# A nanobody against a Marinimicrobia four-helix bundle

The target was a four-helix bundle protein from a Marinimicrobia bacterium, possibly one domain of a larger protein. The site was a mostly helical surface mixing charged and nonpolar side chains, and the binder was a 124-residue nanobody.

Target sequence: MASFKELEVFKLSVQYVKSIYQITKSYPKEEKYGLISQLRDAAIGIPPCIAESTGRRTANDRKHFIDIALASLYETHSQLIVSEALEYIAKERLNNAEPFIEKLKAKLIAYQNSIKDRPSST

Starting nanobody: QVQLQESGGGLVQAGGSLRLSCAASGRTSRIRAMGWFRQAPGKEREFVAAIYLRSGYTYDADSVKGRFAISRDNAKNTVYLQMNSLKPEDTAVYYCAASRFNFLSSLVGPYAYWGQGTQVTVSS

Co-folded model of the target and the binder:
């Protein structure tokens, strides 16, 4: 638990959740159970997947949780692109968010690539 | 709001098999993950297995790896837990869980929907 809090990728993922909540505040209320909910729910799942990865024993399980986090990040990115196409956010707002998305994606991939098996203790 | 109903529990001899089912109803279109937890008497509820409905990924707890398999039906309203090579330590109440998030594990408890549980008892 404490060790995952120090991971840069975990900290970035929490900041990303905050960004998604801020972005979706301006969406039409008709999207409360649509794009607003979809974006927020997908983003909220990213930090706990990173945390769970740090607690698993095998490299395969640890990497699997990072795959889930990456899939969630791609889902949010695609939905932000849809949001811009629907004119819920300006192109400038999407362009400003994308460098952070690419940074988080790169950090997730790098963290995943660093994963090794733990020695079995039993 | 999502309702979960487990079935398939019972008494089985060690080395035997059971298949648990969990049927989901209500607002299921927003559910991203489903899975199973278990709780033995006097112990904390522990994660068993999950399936991530959009990606199709599955994962199992180390204690059941190779023995249990989670799957889903074509309609994605029902998930199954196939339990093989059962041991007395698998005795527990098994709970179905569902999540709106792409995450379902021991850390998601307050954000999950839960079934009422089904008893599995493995005799030696």
């Amino acid at each position: 638990m404490a060790s995952f809090k120090e991971l840069e990728v975990f900290k970035l993922s929490v900041q990303y959740v905050k960004s998604i909540y801020q972005i979706t505040k301006s969406y039409p209320k008709e999207e409360k159970y649509g794009l607003i909910s979809q974006l927020r729910d997908a983003a909220i799942g990213i930090p706990p997947c990173i945390a769970e990865s740090t607690g698993r024993r095998t490299a395969n399980d640890r990497k699997h949780f990072i795959d889930i986090a990456l899939a969630s990040l791609y889902e949010t990115h695609s939905q932000l692109i849809v949001s811009e196409a629907l004119e819920y956010i300006a192109k400038e707002r999407l362009n400003n968010a994308e460098p952070f998305i690419e940074k988080l994606k790169a950090k997730l991939i790098a963290y995943q690539n660093s994963i090794k098996d733990r020695p079995s203790s039993t | 709001q999502v309702q979960l109903q487990e079935s398939g529990g019972g008494l089985v001899q060690a080395g035997g098999s059971l298949r648990l089912s969990c049927a989901a109803s209500g607002r299921t279109s927003r559910i991203r993950a489903m899975g199973w937890f278990r709780q033995a008497p006097g112990k904390e509820r522990e994660f068993v297995a999950a399936i991530y409905l959009r990606s199709g990924y599955t994962y199992d707890a180390d204690s059941v790896k190779g023995r249990f398999a989670i799957s889903r039906d074509n309609a994605k309203n029902t998930v199954y837990l196939q339990m093989n090579s059962l041991k007395p330590e698998d005795t527990a109440v098994y709970y179905c869980a569902a999540s709106r998030f792409n995450f379902l594990s021991s850390l998601v408890g307050p954000y999950a929907y839960w079934g009422q549980g089904t008893q599995v008892t493995v005799s030696s």

All structures and binding changes were computed by a model, not measured. Numbering runs sequentially along each chain, with no antibody scheme. Each round mutated the working design, meaning the best nanobody up to that point.

## Round 1: Positions 32 and 58

With R to H at position 32 in CDR1 and T to S at position 58 in CDR2, the binder was predicted to fall far below the working design. R32 had hydrogen-bonded to target Q38, rested against A42 and formed salt bridges with D41 and E75, while T58 had no consistent contact. The variant had no reliable pose. Histidine, shorter and mostly uncharged, probably could not span those acids.

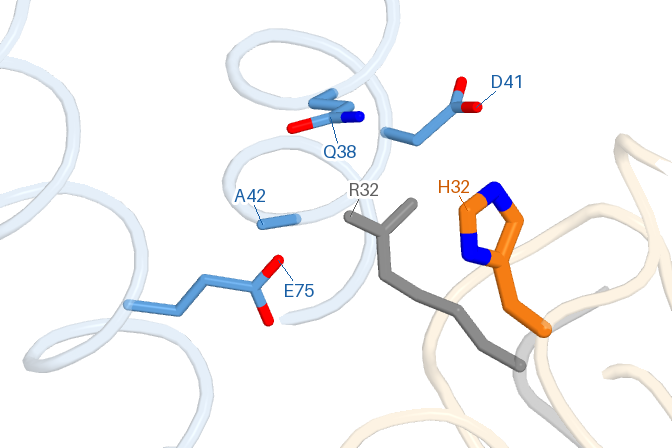
R to H at position 32 near target Q38, D41 and E75, with the old side chain gray, the new one orange and target residues blue. These views use one predicted model apiece and draw its polar contacts as dashes; a bond that most other predictions lack is treated as absent in the text.

## Round 2: Positions 32 and 103

The variant with R to K at position 32 and F to Y at position 103 in CDR3 was predicted to bind less avidly than the working design. F103 had lain against target P48 and C49, but the new residues could not be placed with confidence. Lysine keeps arginine's charge with fewer hydrogen-bond donors, a possible cost beside target Q38.

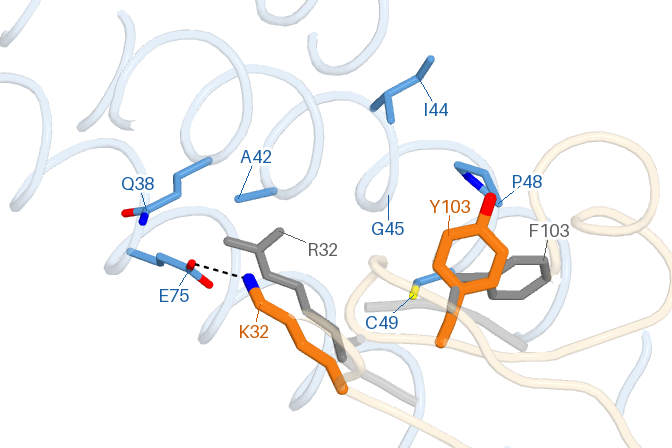
R to K at position 32 and F to Y at position 103, with target Q38, P48, C49 and E75.

## Round 3: Positions 52 and 100

Once Y to I at position 52 in CDR2 and R to H at position 100 in CDR3 were made, the predicted grip was far looser. Y52 had touched target I68, and R100 had formed a salt bridge with target D41. No dependable pose emerged, and losing either the ring or the charge could have been responsible.

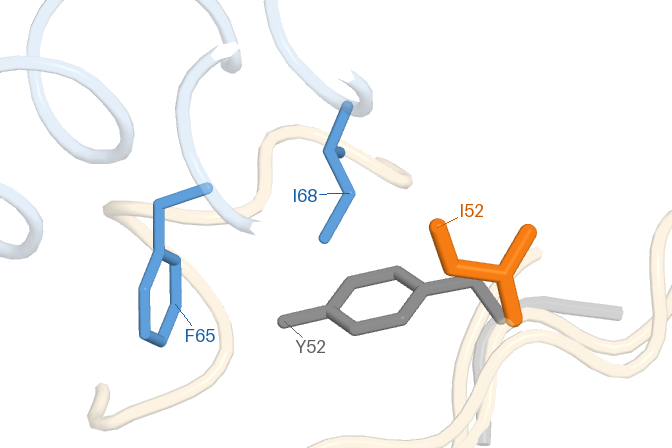
Y to I at position 52, with target F65 and I68.

## Round 4: Positions 57 and 103

Y to W at position 57 in CDR2, with F to K at position 103, was classed as reducing predicted affinity. Y57 had leaned on target H64, and the variant's placement was uncertain. Tryptophan may have been too bulky, or charged lysine a poor partner for the nonpolar target P48 and C49.

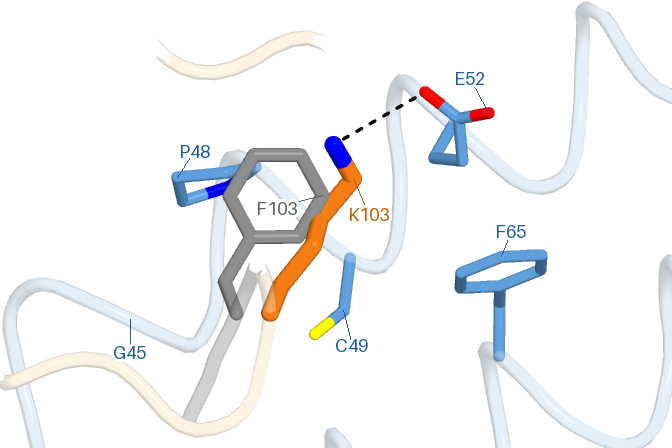
F to K at position 103, with target P48, C49 and E52.

## Round 5: Positions 103 and 105

The binder with F to L at position 103 and S to D at position 105 underperformed the working design in the prediction. S105, in CDR3, had hydrogen-bonded to target E52. No pose was convincing, but aspartate would be expected to repel that glutamate, and leucine offers target P48 no flat ring.

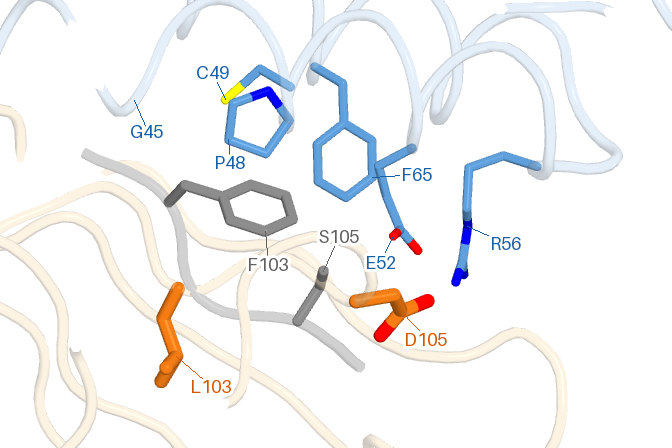
F to L at position 103 and S to D at position 105, with target P48, C49 and E52.

## Round 6: Positions 52 and 100

Y to K at position 52 and R to G at position 100 were assessed together, and modelled binding was far worse. The binding geometry was unresolved. Lysine replaced the ring beside nonpolar target I68 with a charge, while glycine removed the side chain that had paired with target D41. Either could have hurt.

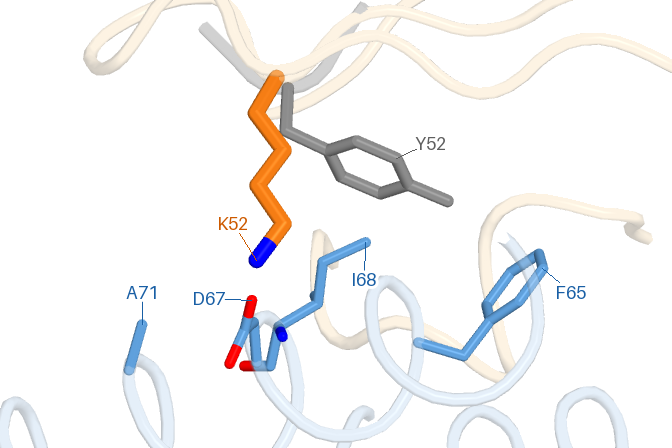
Y to K at position 52, with target F65, D67 and I68.

## Round 7: Positions 102 and 107

Carrying N to H at position 102 and L to Q at position 107, both in CDR3, the binder fell far short of the working design in predicted binding. N102 had hydrogen-bonded to target S72 and E75, whereas L107 only grazed target P48, A51 and E52. With no trustworthy pose, a poor fit of the histidine ring was only a guess.

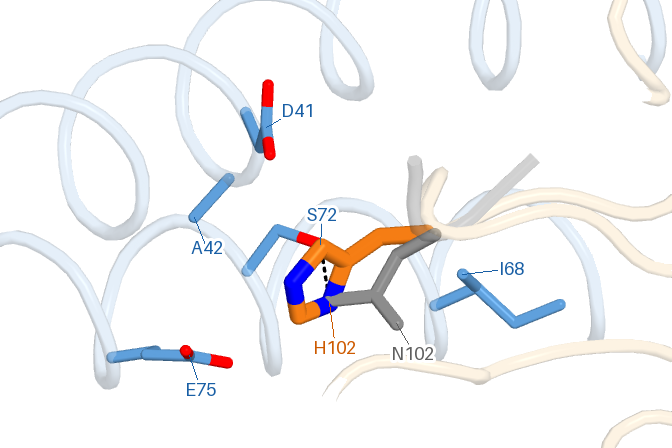
N to H at position 102, with target I68, S72 and E75.

## Round 8: Positions 59 and 103

The variant with Y to N at position 59 in CDR2 and F to Y at position 103 was predicted to bind more avidly, and became the working design. N59 kept the contact with target F65 and added a hydrogen bond to target R56. Y103 still covered target P48 and C49, but also reached F65 and hydrogen-bonded to E52. Elsewhere, binder Y57 and S106 gained hydrogen bonds to target D67 and E52, respectively, although binder K65 came near the like-charged target R56.

Tyrosine plausibly suited this spot by offering a ring to the nonpolar patch and a hydroxyl to its acidic edge, though the credit could not be divided. The result also cast suspicion on K32 in round 2.

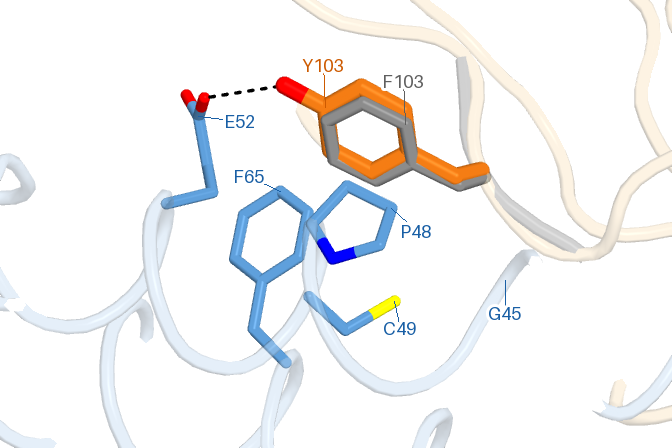
F to Y at position 103, with target P48, C49, E52 and F65.

## Round 9: Positions 30 and 59

After R to Q at position 30 in CDR1 and N to W at position 59, the binder was expected to hold the target more loosely. Q30 preserved R30's hydrogen bond to the backbone of target Y33. W59 still touched target F65 but lost the bond to R56. Binder Y57 also lost target D67, and binder S105 lost a hydrogen bond to target E52, suggesting that the larger ring had disturbed the surrounding fit.

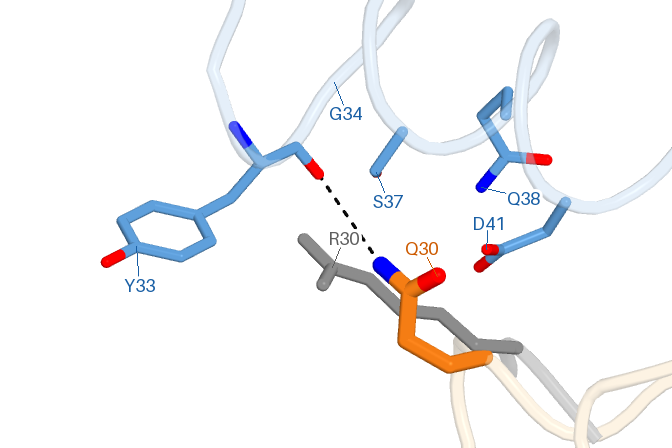
R to Q at position 30, with target Y33, S37 and D41.

## Round 10: Positions 52 and 111

Y to F at position 52, with Y to N at position 111 in CDR3, was classed as enhancing predicted affinity, and both were carried forward. F52 touched target I68 as tyrosine had, and position 111 had no lasting contact before or after.

The differences lay elsewhere. Binder Y103 gained contact with target G45, and binder L104 settled against target F65 while its backbone hydrogen-bonded to E52. Like-charge encounters of binder D62 and K65 with target D61 and R56 disappeared, as did a backbone hydrogen bond from binder D60 to target R56. The nanobody seemed to have reseated, though neither mutation could be singled out.

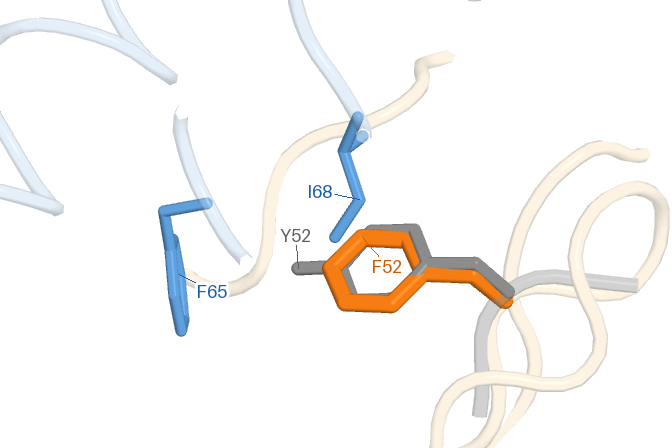
Y to F at position 52, with target F65 and I68.

## Round 11: Positions 30 and 103

The binder with R to I at position 30 and Y to S at position 103 trailed the working design in computed binding. R30 had by now formed a salt bridge with target D41, whereas I30 made no steady contact. S103 touched target P48 and hydrogen-bonded to E52, but no longer covered G45 or C49. A hydroxyl apparently could not make up for the combined loss of ring and charge.

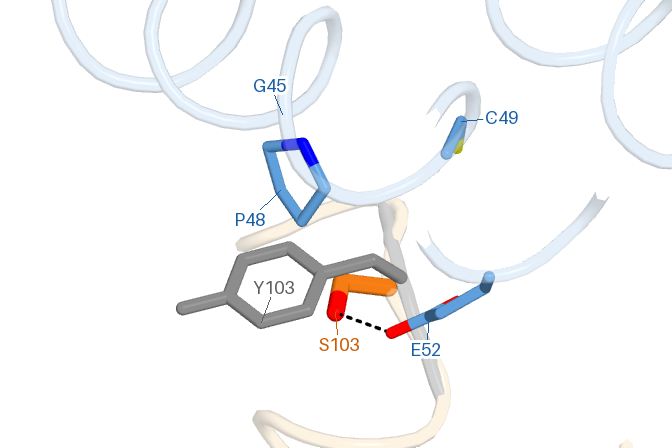
Y to S at position 103, with target G45, P48, C49 and E52.

## Round 12: Positions 33 and 102

A to I at position 33 in CDR1 and N to E at position 102 were evaluated together, and predicted binding was better, making this the working design. Position 33 stayed clear of the target. E102 kept N102's contact with target I68 but lost its hydrogen bond to S72. Binder R30 gained contact with target Q38, while binder R32 lost its contacts with target A42 and the Q38 backbone, and binder Y57 left target I68. These contacts did not explain the gain.

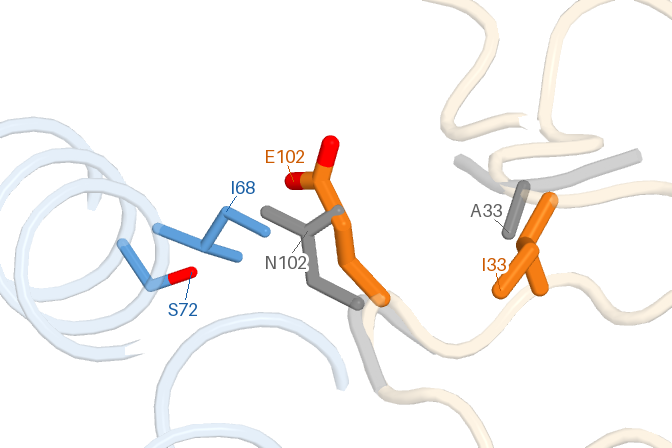
A to I at position 33 and N to E at position 102, with target I68 and S72.

## Round 13: Positions 52 and 104

With F to Y at position 52 and L to V at position 104 in CDR3, the binder was predicted to perform far worse than the working design. Y52 retained F52's contacts with target F65 and I68. V104, however, lost leucine's contact with target F65 and its backbone hydrogen bond to E52, which it now merely brushed. Neighboring S105 also lost its hydrogen bonds to target E52. The shorter, beta-branched valine may have dislodged this stretch of loop.

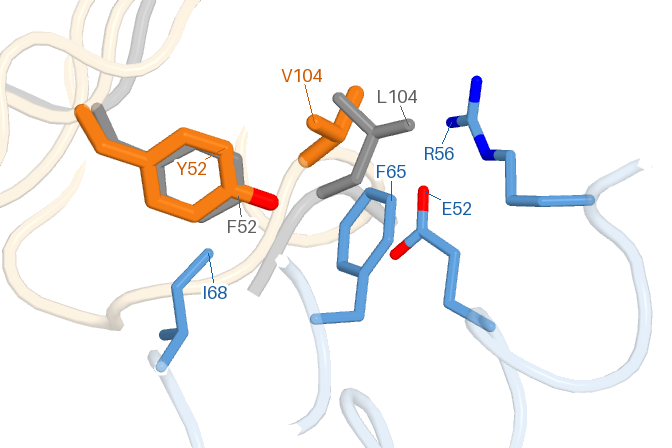
F to Y at position 52 and L to V at position 104, with target E52, F65 and I68.

## Round 14: Positions 57 and 103

The variant with Y to S at position 57 and Y to H at position 103 was expected to bind far less avidly. Y57 had hydrogen-bonded to target D61 and lain across H64 and F65, while Y103 covered target G45, P48 and E52. The model could not settle on a pose, but both smaller side chains probably left surface uncovered.

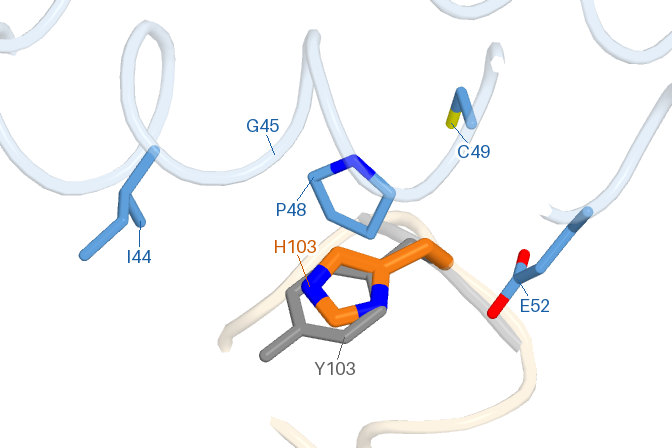
Y to H at position 103, with target G45, P48 and E52.

## Round 15: Positions 52 and 54

Once F to Y at position 52 and R to I at position 54 in CDR2 were introduced, the modelled grip was much weaker. No credible pose resulted. Isoleucine could not replace R54's salt bridge with target E75, and the hydroxyl restored beside target F65 and I68 may also have contributed.

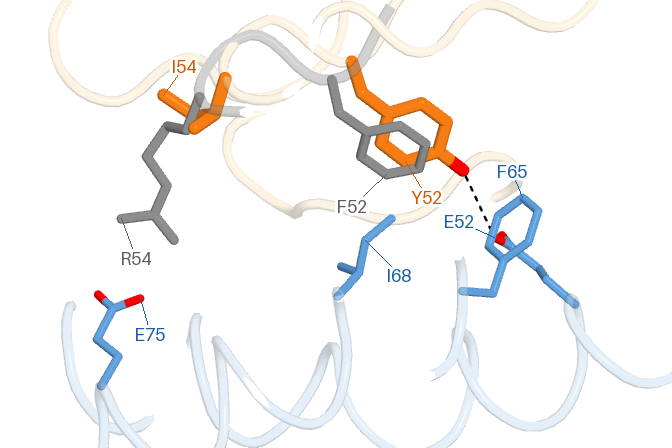
F to Y at position 52 and R to I at position 54, with target F65, I68 and E75.

## Round 16: Positions 30 and 103

R to T at position 30, with Y to M at position 103, was classed as sharply reducing predicted affinity. R30 had engaged target S37, Q38 and D41. The new contacts were uncertain, but threonine lacks arginine's reach and charge, and flexible methionine probably covered target G45 and P48 less well than a ring.

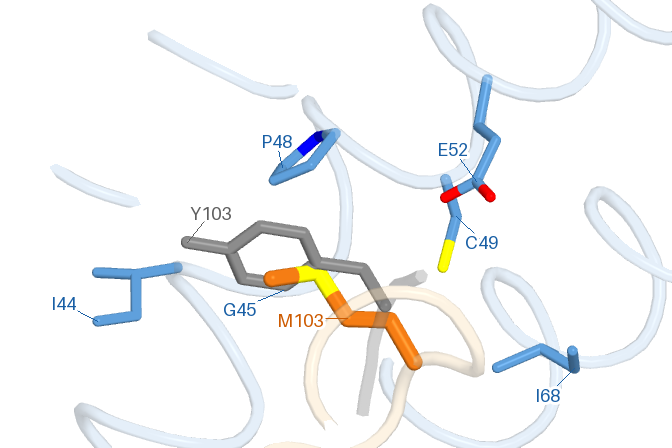
Y to M at position 103, with target G45, P48 and E52.

## Round 17: Positions 57 and 104

The binder with Y to K at position 57 and L to H at position 104 greatly underperformed the working design in the prediction. It could not be positioned reliably. Lysine might have paired with target D61, but both mutations made side chains that had lain against target F65 more polar, a plausible cost.

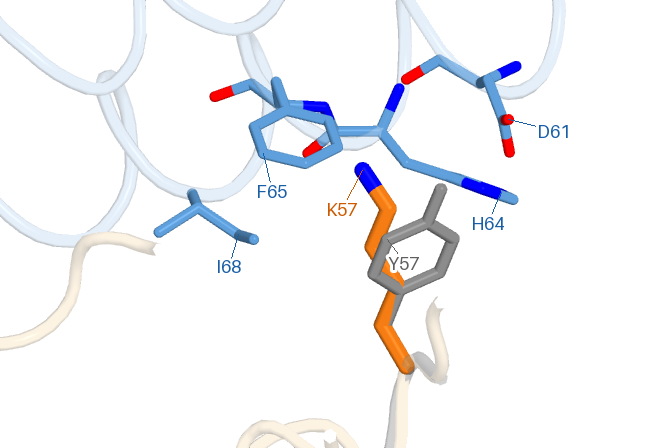
Y to K at position 57, with target D61, H64 and F65.

## Round 18: Positions 52 and 100

F to L at position 52 and R to G at position 100 were compared with the working design, and computed binding was far worse. The pose was again indeterminate. Glycine removed R100's salt bridge with target D41, and leucine may have filled the space beside target F65 and I68 poorly. Positions 52 and 100 had always been paired when R100 changed, so its own contribution remained an inference.

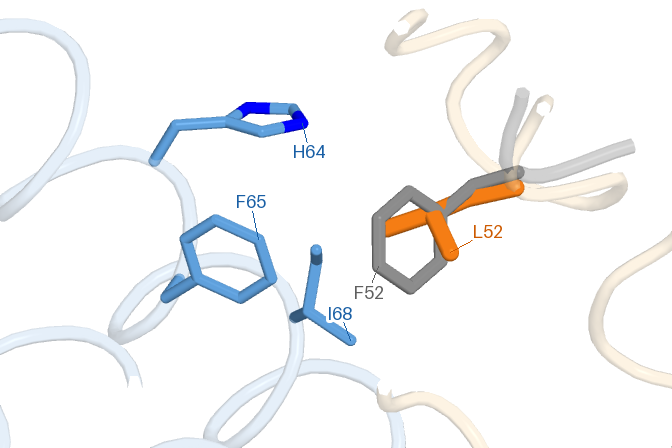
F to L at position 52, with target H64, F65 and I68.

## What the predictions favored

The best design came from round 12 and retained the mutations of rounds 8 and 10: I33, F52, N59, E102, Y103 and N111. It was predicted to bind far better than the start, with a confidently modelled interface.

Final nanobody: QVQLQESGGGLVQAGGSLRLSCAASGRTSRIRIMGWFRQAPGKEREFVAAIFLRSGYTNDADSVKGRFAISRDNAKNTVYLQMNSLKPEDTAVYYCAASRFEYLSSLVGPNAYWGQGTQVTVSS

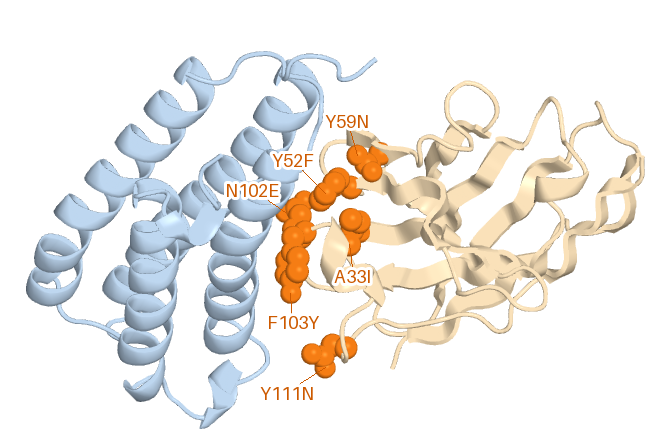
The whole final complex, with the target pale blue, the binder pale orange and side chains differing from the start as orange spheres.

Because mutations came in pairs, each preference was provisional. The predictions favored arginines facing the target's acids: binder R30 and R100 at D41, and binder R54 at E75. Binder R32 was absent from the final contacts, although both earlier variants replacing it had fared worse.

On the nonpolar surface, they favored rings and leucine. Binder F52 covered target F65 and I68, Y57 lay on H64 and F65 while bonding to D61, and L104 also met F65. Binder F101 touched target D41 and I44, Y103 covered G45 and P48, and E102 rested on I68. Target E52 took hydrogen bonds from the binder's backbone at 104 and 105 and from the S105 side chain.

The predictions therefore argued against removing these arginines, giving up the rings at 52, 57 and 103, putting tryptophan at 57 or 59, replacing L104 with valine or histidine, or placing an acid at 105 beside target E52.